Fitting a small binder to a heme NO-binding domain

Oily side chains gain by escaping water, while charged ones pay a price for burial unless they find a partner. The site on this target, a heme NO-binding domain-containing protein from Pseudomonadota, presented both problems: aromatic and aliphatic side chains lay among glutamates and arginines. All structures and binding effects here came from computation, not experiment.

The target sequence: MKGVVFTEFLDFVSEALGSDVADDIIDDADVPNGGAYTAVGTYPYTEMQALVTALSRRTGKPVPDLLTLFGRHLCRRFAVRYPEFFTVQTSLFDFLESVDAYIHREVHKLYPDAELPVFRLTRYGSDAIDLDYESCRPLEALAEGMIHGAADHFRQPVAIAKLRVEHPAGPFVRFSIKHAA

The starting binder, a 72-residue miniprotein with three helices: QRISFVEFAKKAADRYIYEIRKKKKNDDDDADKVIDRLKELKELLSDDDDDFLLTFFLFPAARAIFDKYFNQ

Predicted starting complex, target first:
């Protein structure tokens, strides 16, 4: 896992709960580097699991809820650091649809015979989108948080339901995304 | 035959840098800044990262940075 995920997680904890709580979860998790993550470094996913578990114990919040809050924070941070991320589209659903269309077009140009993991968007008019996504890790709650963060940017709040789908080609997660009131 | 989203994203970033360098004029500070941003995004990619993070955030950012340069 890339170090930027760790540095942003500790920033999220410091911003939400104070630097003392961030220090406490580092100590509780007993990570080998004492929390000295660098954005470009690579670190075991098990260290992220330990940090989130430590935060769950301290806050009493379930791990999925913390991952969703973190994902929302992470998207907001990327929007500040990479403002180009959102500049082309004016709505969340147009943005998500453009990501899907762009990826499939660029794959065809660079790798005309290649297959990607599942990434598939189905739009149901103006009201709803299904986003099918093959995850290599149990981070669907983080991904849900990031979709909410994008919705925040466009000021278009959504309700998200997620479902793990079993399929002969492999399991994937379906995000059912609908405009909230 | 099968590629990861990380492999695809790295290849796309390298292609964008190549196209900017090919079109770049001498003393083009804007082109150099765009190349540096694409290199930074590429440095944030990992072979063991979740593909959703890369697909949803870093890859569209790289494309938006590239398109902005070519639409000047």
């Amino acid at each position: 896992m890339k170090g930027v995920v760790f540095t942003e997680f500790l920033d999220f904890v410091s911003e939400a709960l104070g630097s003392d709580v961030a220090d406490d979860i580092i100590d509780d998790a007993d990570v080998p580097n004492g929390g000295a993550y660098t954005a470009v470094g690579t670190y075991p996913y098990t260290e992220m699991q330990a940090l989130v578990t430590a935060l769950s114990r301290r806050t009493g919040k379930p791990v999925p809820d913390l991952l969703t809050l973190f994902g929302r924070h992470l998207c907001r941070r990327f929007a500040v650091r990479y403002p180009e991320f959102f500049t082309v589209q004016t709505s969340l659903f147009d943005f998500l649809e453009s990501v899907d269309a762009y990826i499939h077009r660029e794959v065809h140009k660079l790798y005309p015979d290649a297959e990607l993991p599942v990434f598939r968007l189905t739009r149901y008019g103006s009201d709803a989108i299904d986003l099918d996504y093959e995850s290599c890790r149990p981070l669907e709650a983080l991904a849900e948080g990031m979709i909410h963060g994008a919705a925040d940017h466009f000021r278009q709040p959504v309700a998200i339901a997620k479902l793990r789908v079993e399929h002969p080609a492999g399991p994937f997660v379906r995000f059912s995304i609908k405009h909230a009131a | 035959q099968r590629i990861s989203f990380v492999e695809f994203a790295k290849k796309a970033a390298d292609r964008y840098i190549y196209e900017i360098r090919k079109k770049k004029k001498n003393d083009d500070d804007d082109a150099d800044k765009v190349i540096d941003r694409l290199k930074e995004l590429k440095e944030l990619l990992s072979d063991d990262d979740d593909d959703f993070l890369l697909t949803f955030f870093l890859f569209p950012a790289a494309r938006a940075i590239f398109d902005k340069y070519f639409n000047q």

Each candidate was compared with the parent, the best design up to that point.

In simulations, Phe8Tyr + Asp50Tyr was predicted to bind less favorably than the parent. In the binder's first helix, Phe8 had rested against the target's Glu106, Val107, Leu110 and Tyr111, whereas tyrosine kept only Val107 and Tyr111. The loop residue Tyr50 reached the target's Met1, but the binder's Asp48 lost its salt bridge to Arg137. Either change could have been responsible.

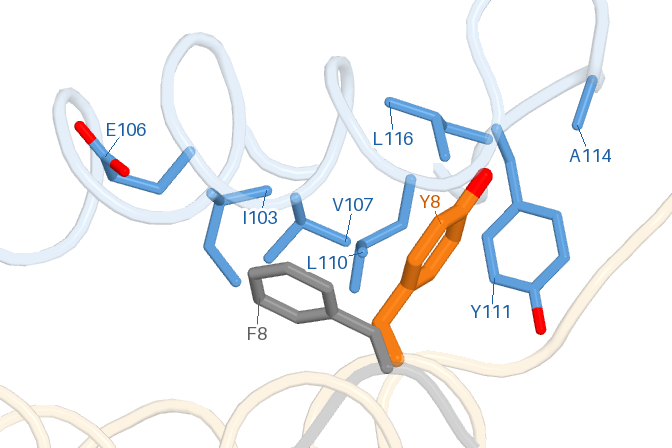
Phe8Tyr near the target's Val107, Leu110 and Tyr111, with the old side chain gray, the new one orange and target residues blue. Only one of the repeated predictions is pictured each time, with dashes for its possible hydrogen bonds; a bond that most other predictions lack is treated as absent in the text.

Arg2Lys + Phe52Leu + Leu53Phe amounted to a neutral set for predicted binding. In the third helix, Phe53 took over the target's Tyr133, Ala143, Met146 and Ile147 from Phe52, while Leu52 kept only Tyr133. One ring had apparently stood in for another. Lys2 moved its salt bridge from the target's Glu115 to Glu134.

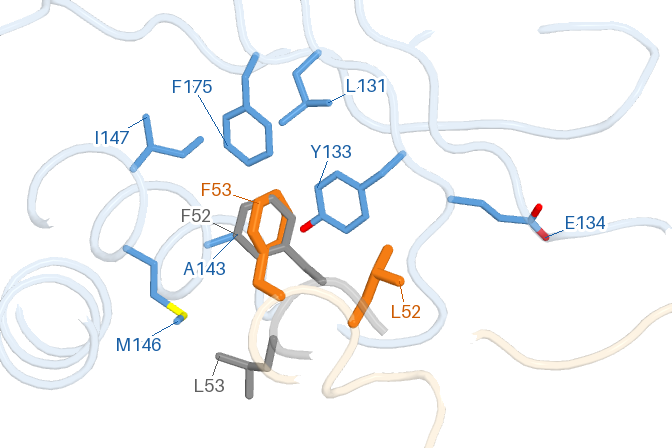
Phe52Leu and Leu53Phe beside the target's Tyr133, Ala143, Met146 and Ile147.

The Asp49Glu candidate was predicted to bind about as tightly as the parent. This loop aspartate had only grazed the target's Cys136, and glutamate kept the charge without finding a lasting partner.

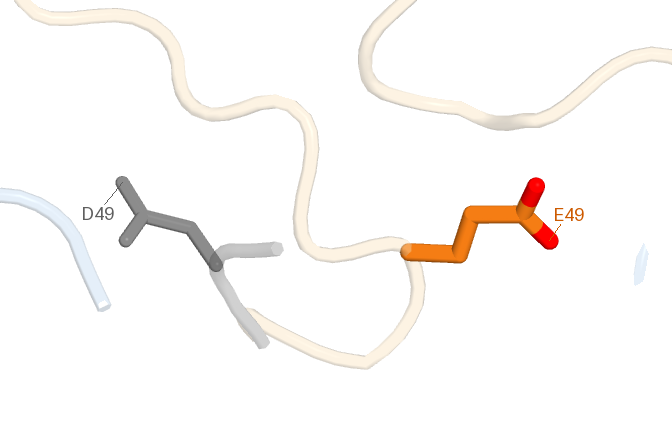
Asp49Glu, with the old binder overlaid on the new pose and no target residue near enough to draw.

For Glu7Lys + Glu43Ile + Phe52His, the modelled interface bound about the same. Position 7 stayed marginal, and Ile43 in the second helix added contact with the target's Val40. His52 left the hydrophobic cluster for the target's Pro117, while the binder's Leu53 gained Ala143, perhaps compensating. The starting design remained the parent.

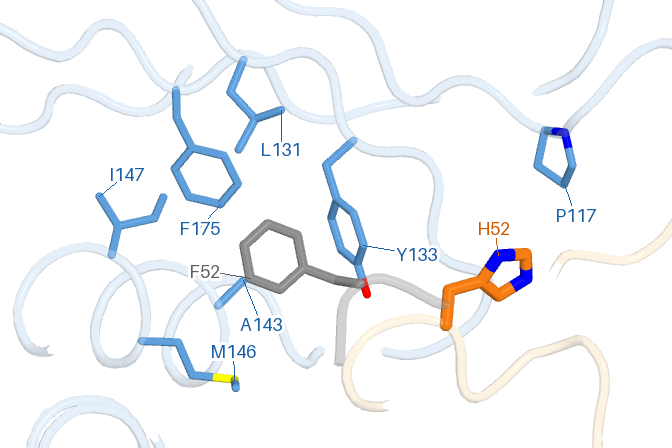
Phe52His with the target's Pro117, Tyr133, Met146 and Ile147.

With Leu53Phe + Pro60Met in place, predicted affinity rose, and this became the parent. Leu53 had touched only the target's Met146, whereas the larger ring reached Leu131, Tyr133, Ala143, Ile147 and Phe175. Met60 retained proline's partners, the target's Phe85 and Val99, and supplied the backbone NH that a helix normally needs. Deeper burial and a more regular helix were both plausible causes, but Phe53 had earlier appeared in a neutral set, and neither change was tested alone.

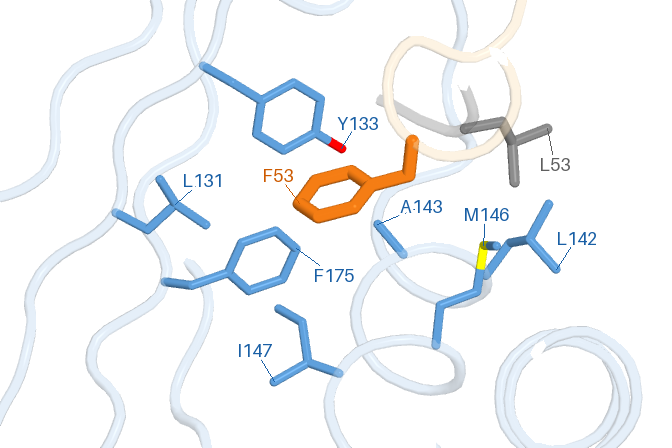
Leu53Phe among the target's Leu131, Tyr133, Ala143, Ile147 and Phe175.

Simulations predicted that Phe56Ile would bind more favorably than the parent, and it was carried forward. In the third helix, Phe56 had touched the target's Val99, Ile103 and Phe119, while isoleucine kept just Ile103. Nearby, the binder's Met60 gained the target's Tyr102. A smaller side chain may have eased crowding, though the contacts alone did not explain the gain.

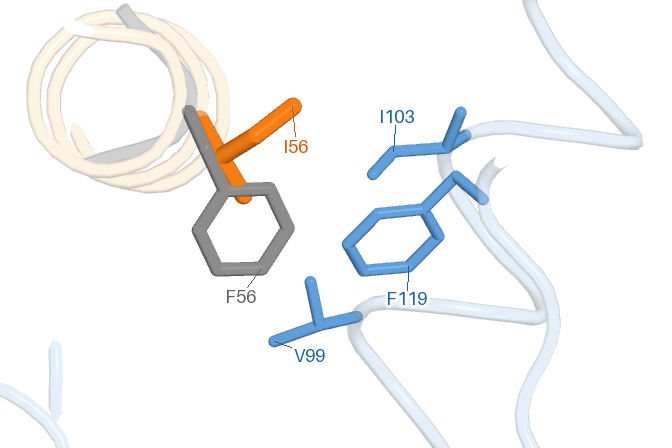
Phe56Ile beside the target's Val99, Ile103 and Phe119.

Ala9Ser + Arg37Lys came out as a downgrade to predicted binding. Position 9 had no stable target contact in either form, and Lys37 in the second helix preserved the salt bridge to the target's Glu84. The binder's Ile65 shifted from the target's Tyr82 to Glu84, which Lys68 no longer touched. These shifts offered no clear cause.

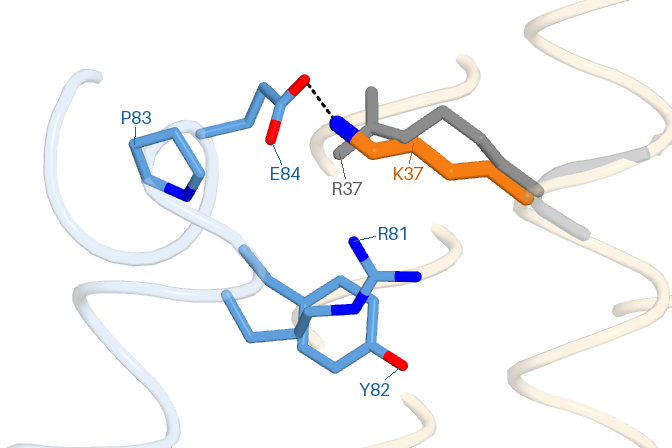
Arg37Lys near the target's Arg81, Tyr82 and Glu84.

Arg2Lys + Arg15Lys + Leu45Ile was expected to bind about as tightly as the parent, which stayed in place. Lys2 kept a salt bridge to the target's Glu134 but gave up Glu115, Lys15 held on to Glu106, and position 45 remained peripheral. Preserving the positive charges seemed sufficient here.

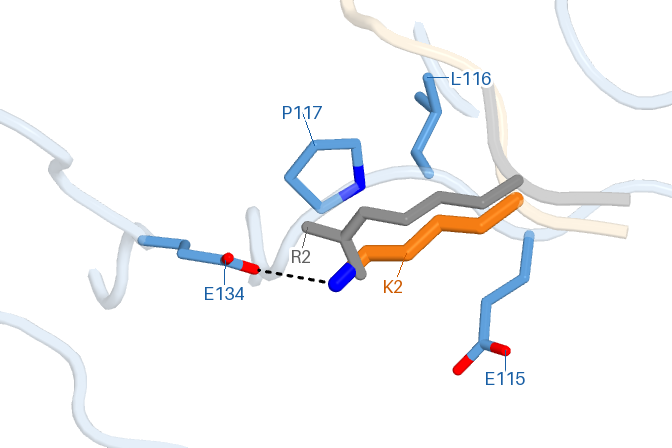
Arg2Lys with the target's Glu115, Pro117 and Glu134.

For Leu41Phe + Lys68Asp, computed binding was worse. Phe41 in the second helix met the target's Tyr82 just as leucine had. Near the binder's C-terminus, Lys68 had lain against the target's Glu84, so aspartate put two negative charges together. Repulsion was a likely contributor, although the binder's Ile65 also lost the target's Tyr82.

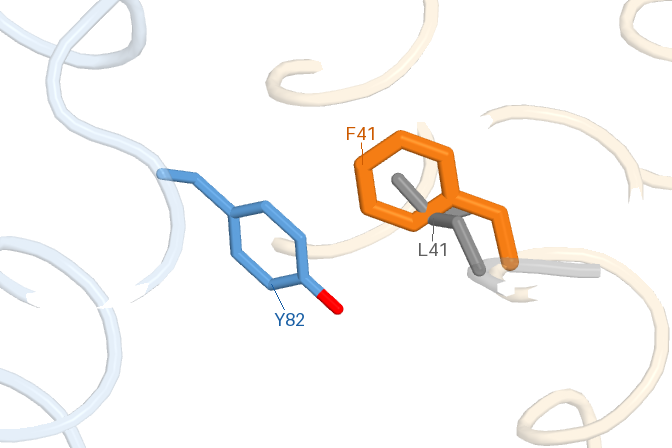
Leu41Phe beside the target's Tyr82.

Once Phe8Val + Phe52Leu + Ile56Ser went in, predicted affinity fell. Val8 kept its neighbors and added the target's Tyr111. Leu52, however, left the target's Phe119 and Tyr133, and Ser56 traded Ile103 for Phe119. Shrinking three hydrophobic side chains probably buried less oily surface, and serine's hydroxyl looked poorly suited to such surroundings.

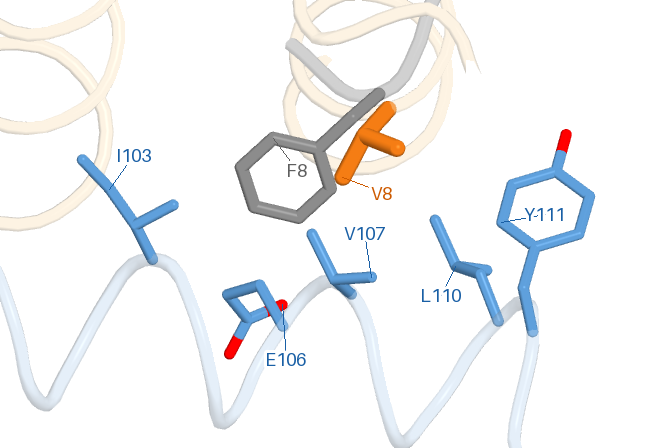
Phe8Val near the target's Val107, Leu110 and Tyr111.

In simulations, Ile3Met + Ala61Met was predicted to bind about as favorably as the parent, and it was not kept. Met3 preserved packing with the target's Tyr111, Ala114 and Leu116 and the backbone hydrogen bond to Glu115. Met61 added the target's Phe85 to alanine's partners, Phe78 and Tyr82. The binder's Phe5 lost the target's Pro117 and Phe119, possibly offsetting that addition.

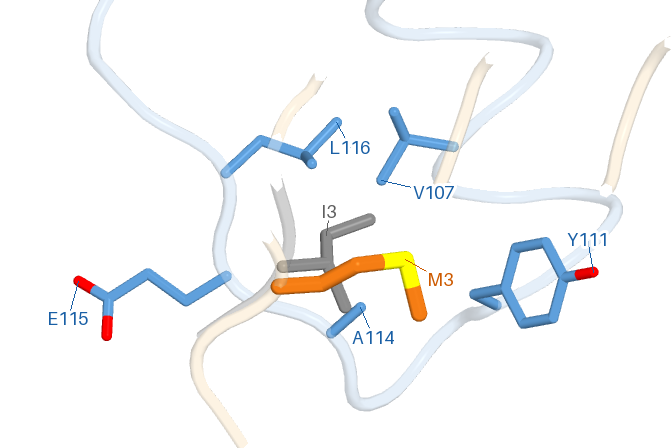
Ile3Met with the target's Tyr111, Ala114, Glu115 and Leu116.

Arg15Lys + Met60Phe was a step down in modelled binding. This time Lys15 lost the salt bridge to the target's Glu106. Phe60 added the target's Ile103 to methionine's contacts, but the binder's Phe59 lost Glu106. Since Lys15 had been tolerated in another combination, the rigid ring was a reasonable but unproven suspect.

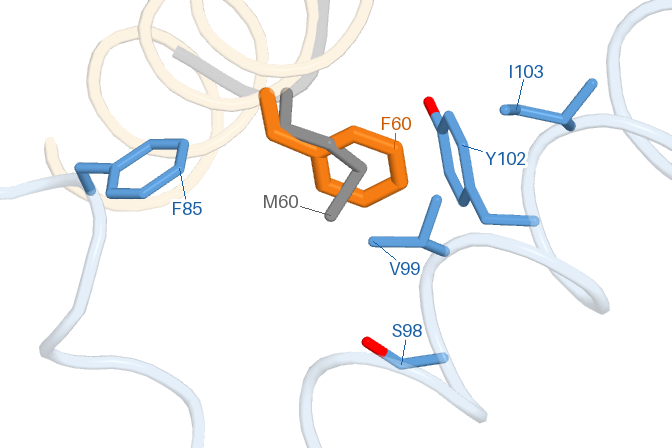
Met60Phe among the target's Phe85, Val99, Tyr102 and Ile103.

The Ile3Pro + Ala61Arg candidate was predicted to bind far less tightly than the parent. Proline, which has no backbone NH, lost the hydrogen bond to the target's Glu115 along with packing on Ala114 and Leu116. The binder's Gln1 also let go of Glu115. Arg61 brought a charge into an aromatic patch, keeping the target's Tyr82 but losing Phe78. Both changes could have been costly.

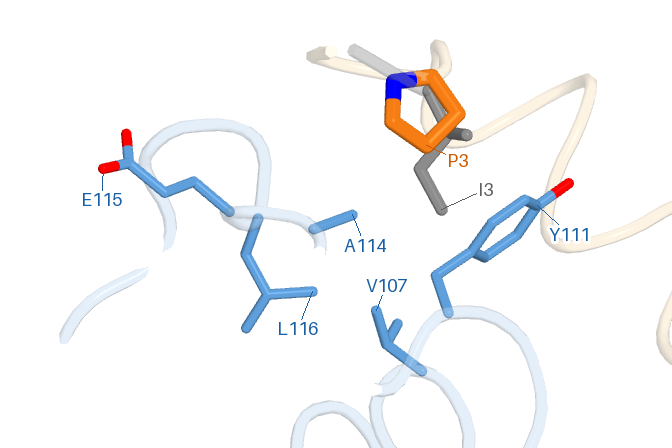
Ile3Pro near the target's Tyr111, Ala114, Glu115 and Leu116.

For Arg2Lys alone, the computed interface bound essentially no differently, so the parent stood. Lysine again dropped the target's Glu115 and kept Glu134, here also touching Pro117. The second salt bridge appeared dispensable.

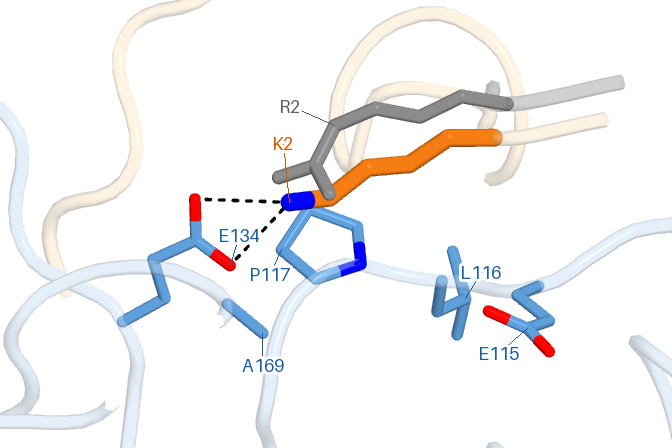
Arg2Lys beside the target's Glu115, Pro117 and Glu134.

With Ala13Ile + Phe52Gln + Ala61Met, predicted affinity was higher, and all three were kept. Position 13 made no lasting target contact. Gln52 exchanged the target's Phe119 and Tyr133 for Pro117 and a hydrogen bond to Glu134, a sensible use of an amide at a polar edge. Met61 again reached the target's Phe85, but it had also appeared in a neutral pair, so no single change could take the credit.

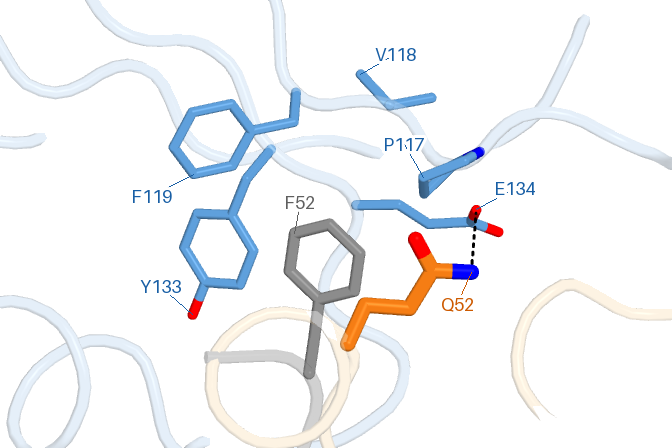
Phe52Gln with the target's Pro117, Phe119, Tyr133 and Glu134.

That candidate was the best overall, with a confidently modelled interface and far better predicted binding than the start. It carried Ala13Ile + Phe52Gln + Leu53Phe + Phe56Ile + Pro60Met + Ala61Met.

Its sequence: QRISFVEFAKKAIDRYIYEIRKKKKNDDDDADKVIDRLKELKELLSDDDDDQFLTIFLFMMARAIFDKYFNQ

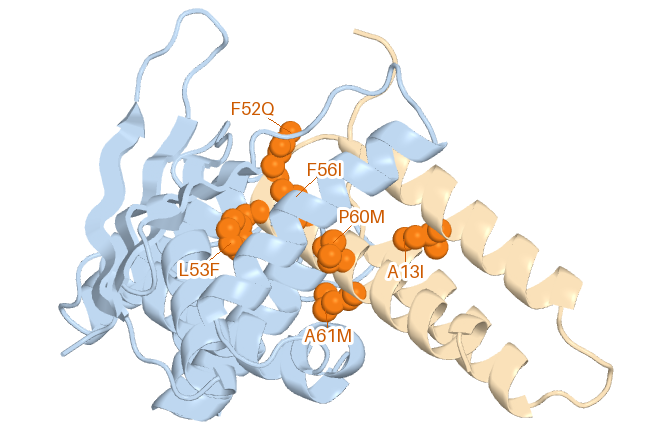
The final complex, with the target pale blue, the binder pale orange and side chains differing from the start as orange spheres.

The predictions favored a hydrophobic third helix with side chains sized to their surroundings. The binder's Phe53 lay against the target's Tyr133, Ala143, Met146 and Ile147, and Phe57 against Phe85, Phe95 and Met146. Isoleucine at 56, beside the target's Ile103, was the only improvement isolated as a single change. Flexible methionines at 60 and 61 met the target's Val99 and Tyr102 and its Phe78 and Tyr82, respectively, sharing Phe85. With a ring at 53, position 52 could be polar and bond to the target's Glu134.

Around that core, the favored design kept a hydrophobic residue with a backbone NH at 3, phenylalanine at 8, and complementary charges, with the binder's Arg37 facing the target's Glu84 and its Glu40 facing Arg81. The predictions argued most strongly against proline at 3 combined with arginine at 61. They also cautioned against serine at 56, phenylalanine at 60 and an acid at 68, though each was tested only alongside other changes.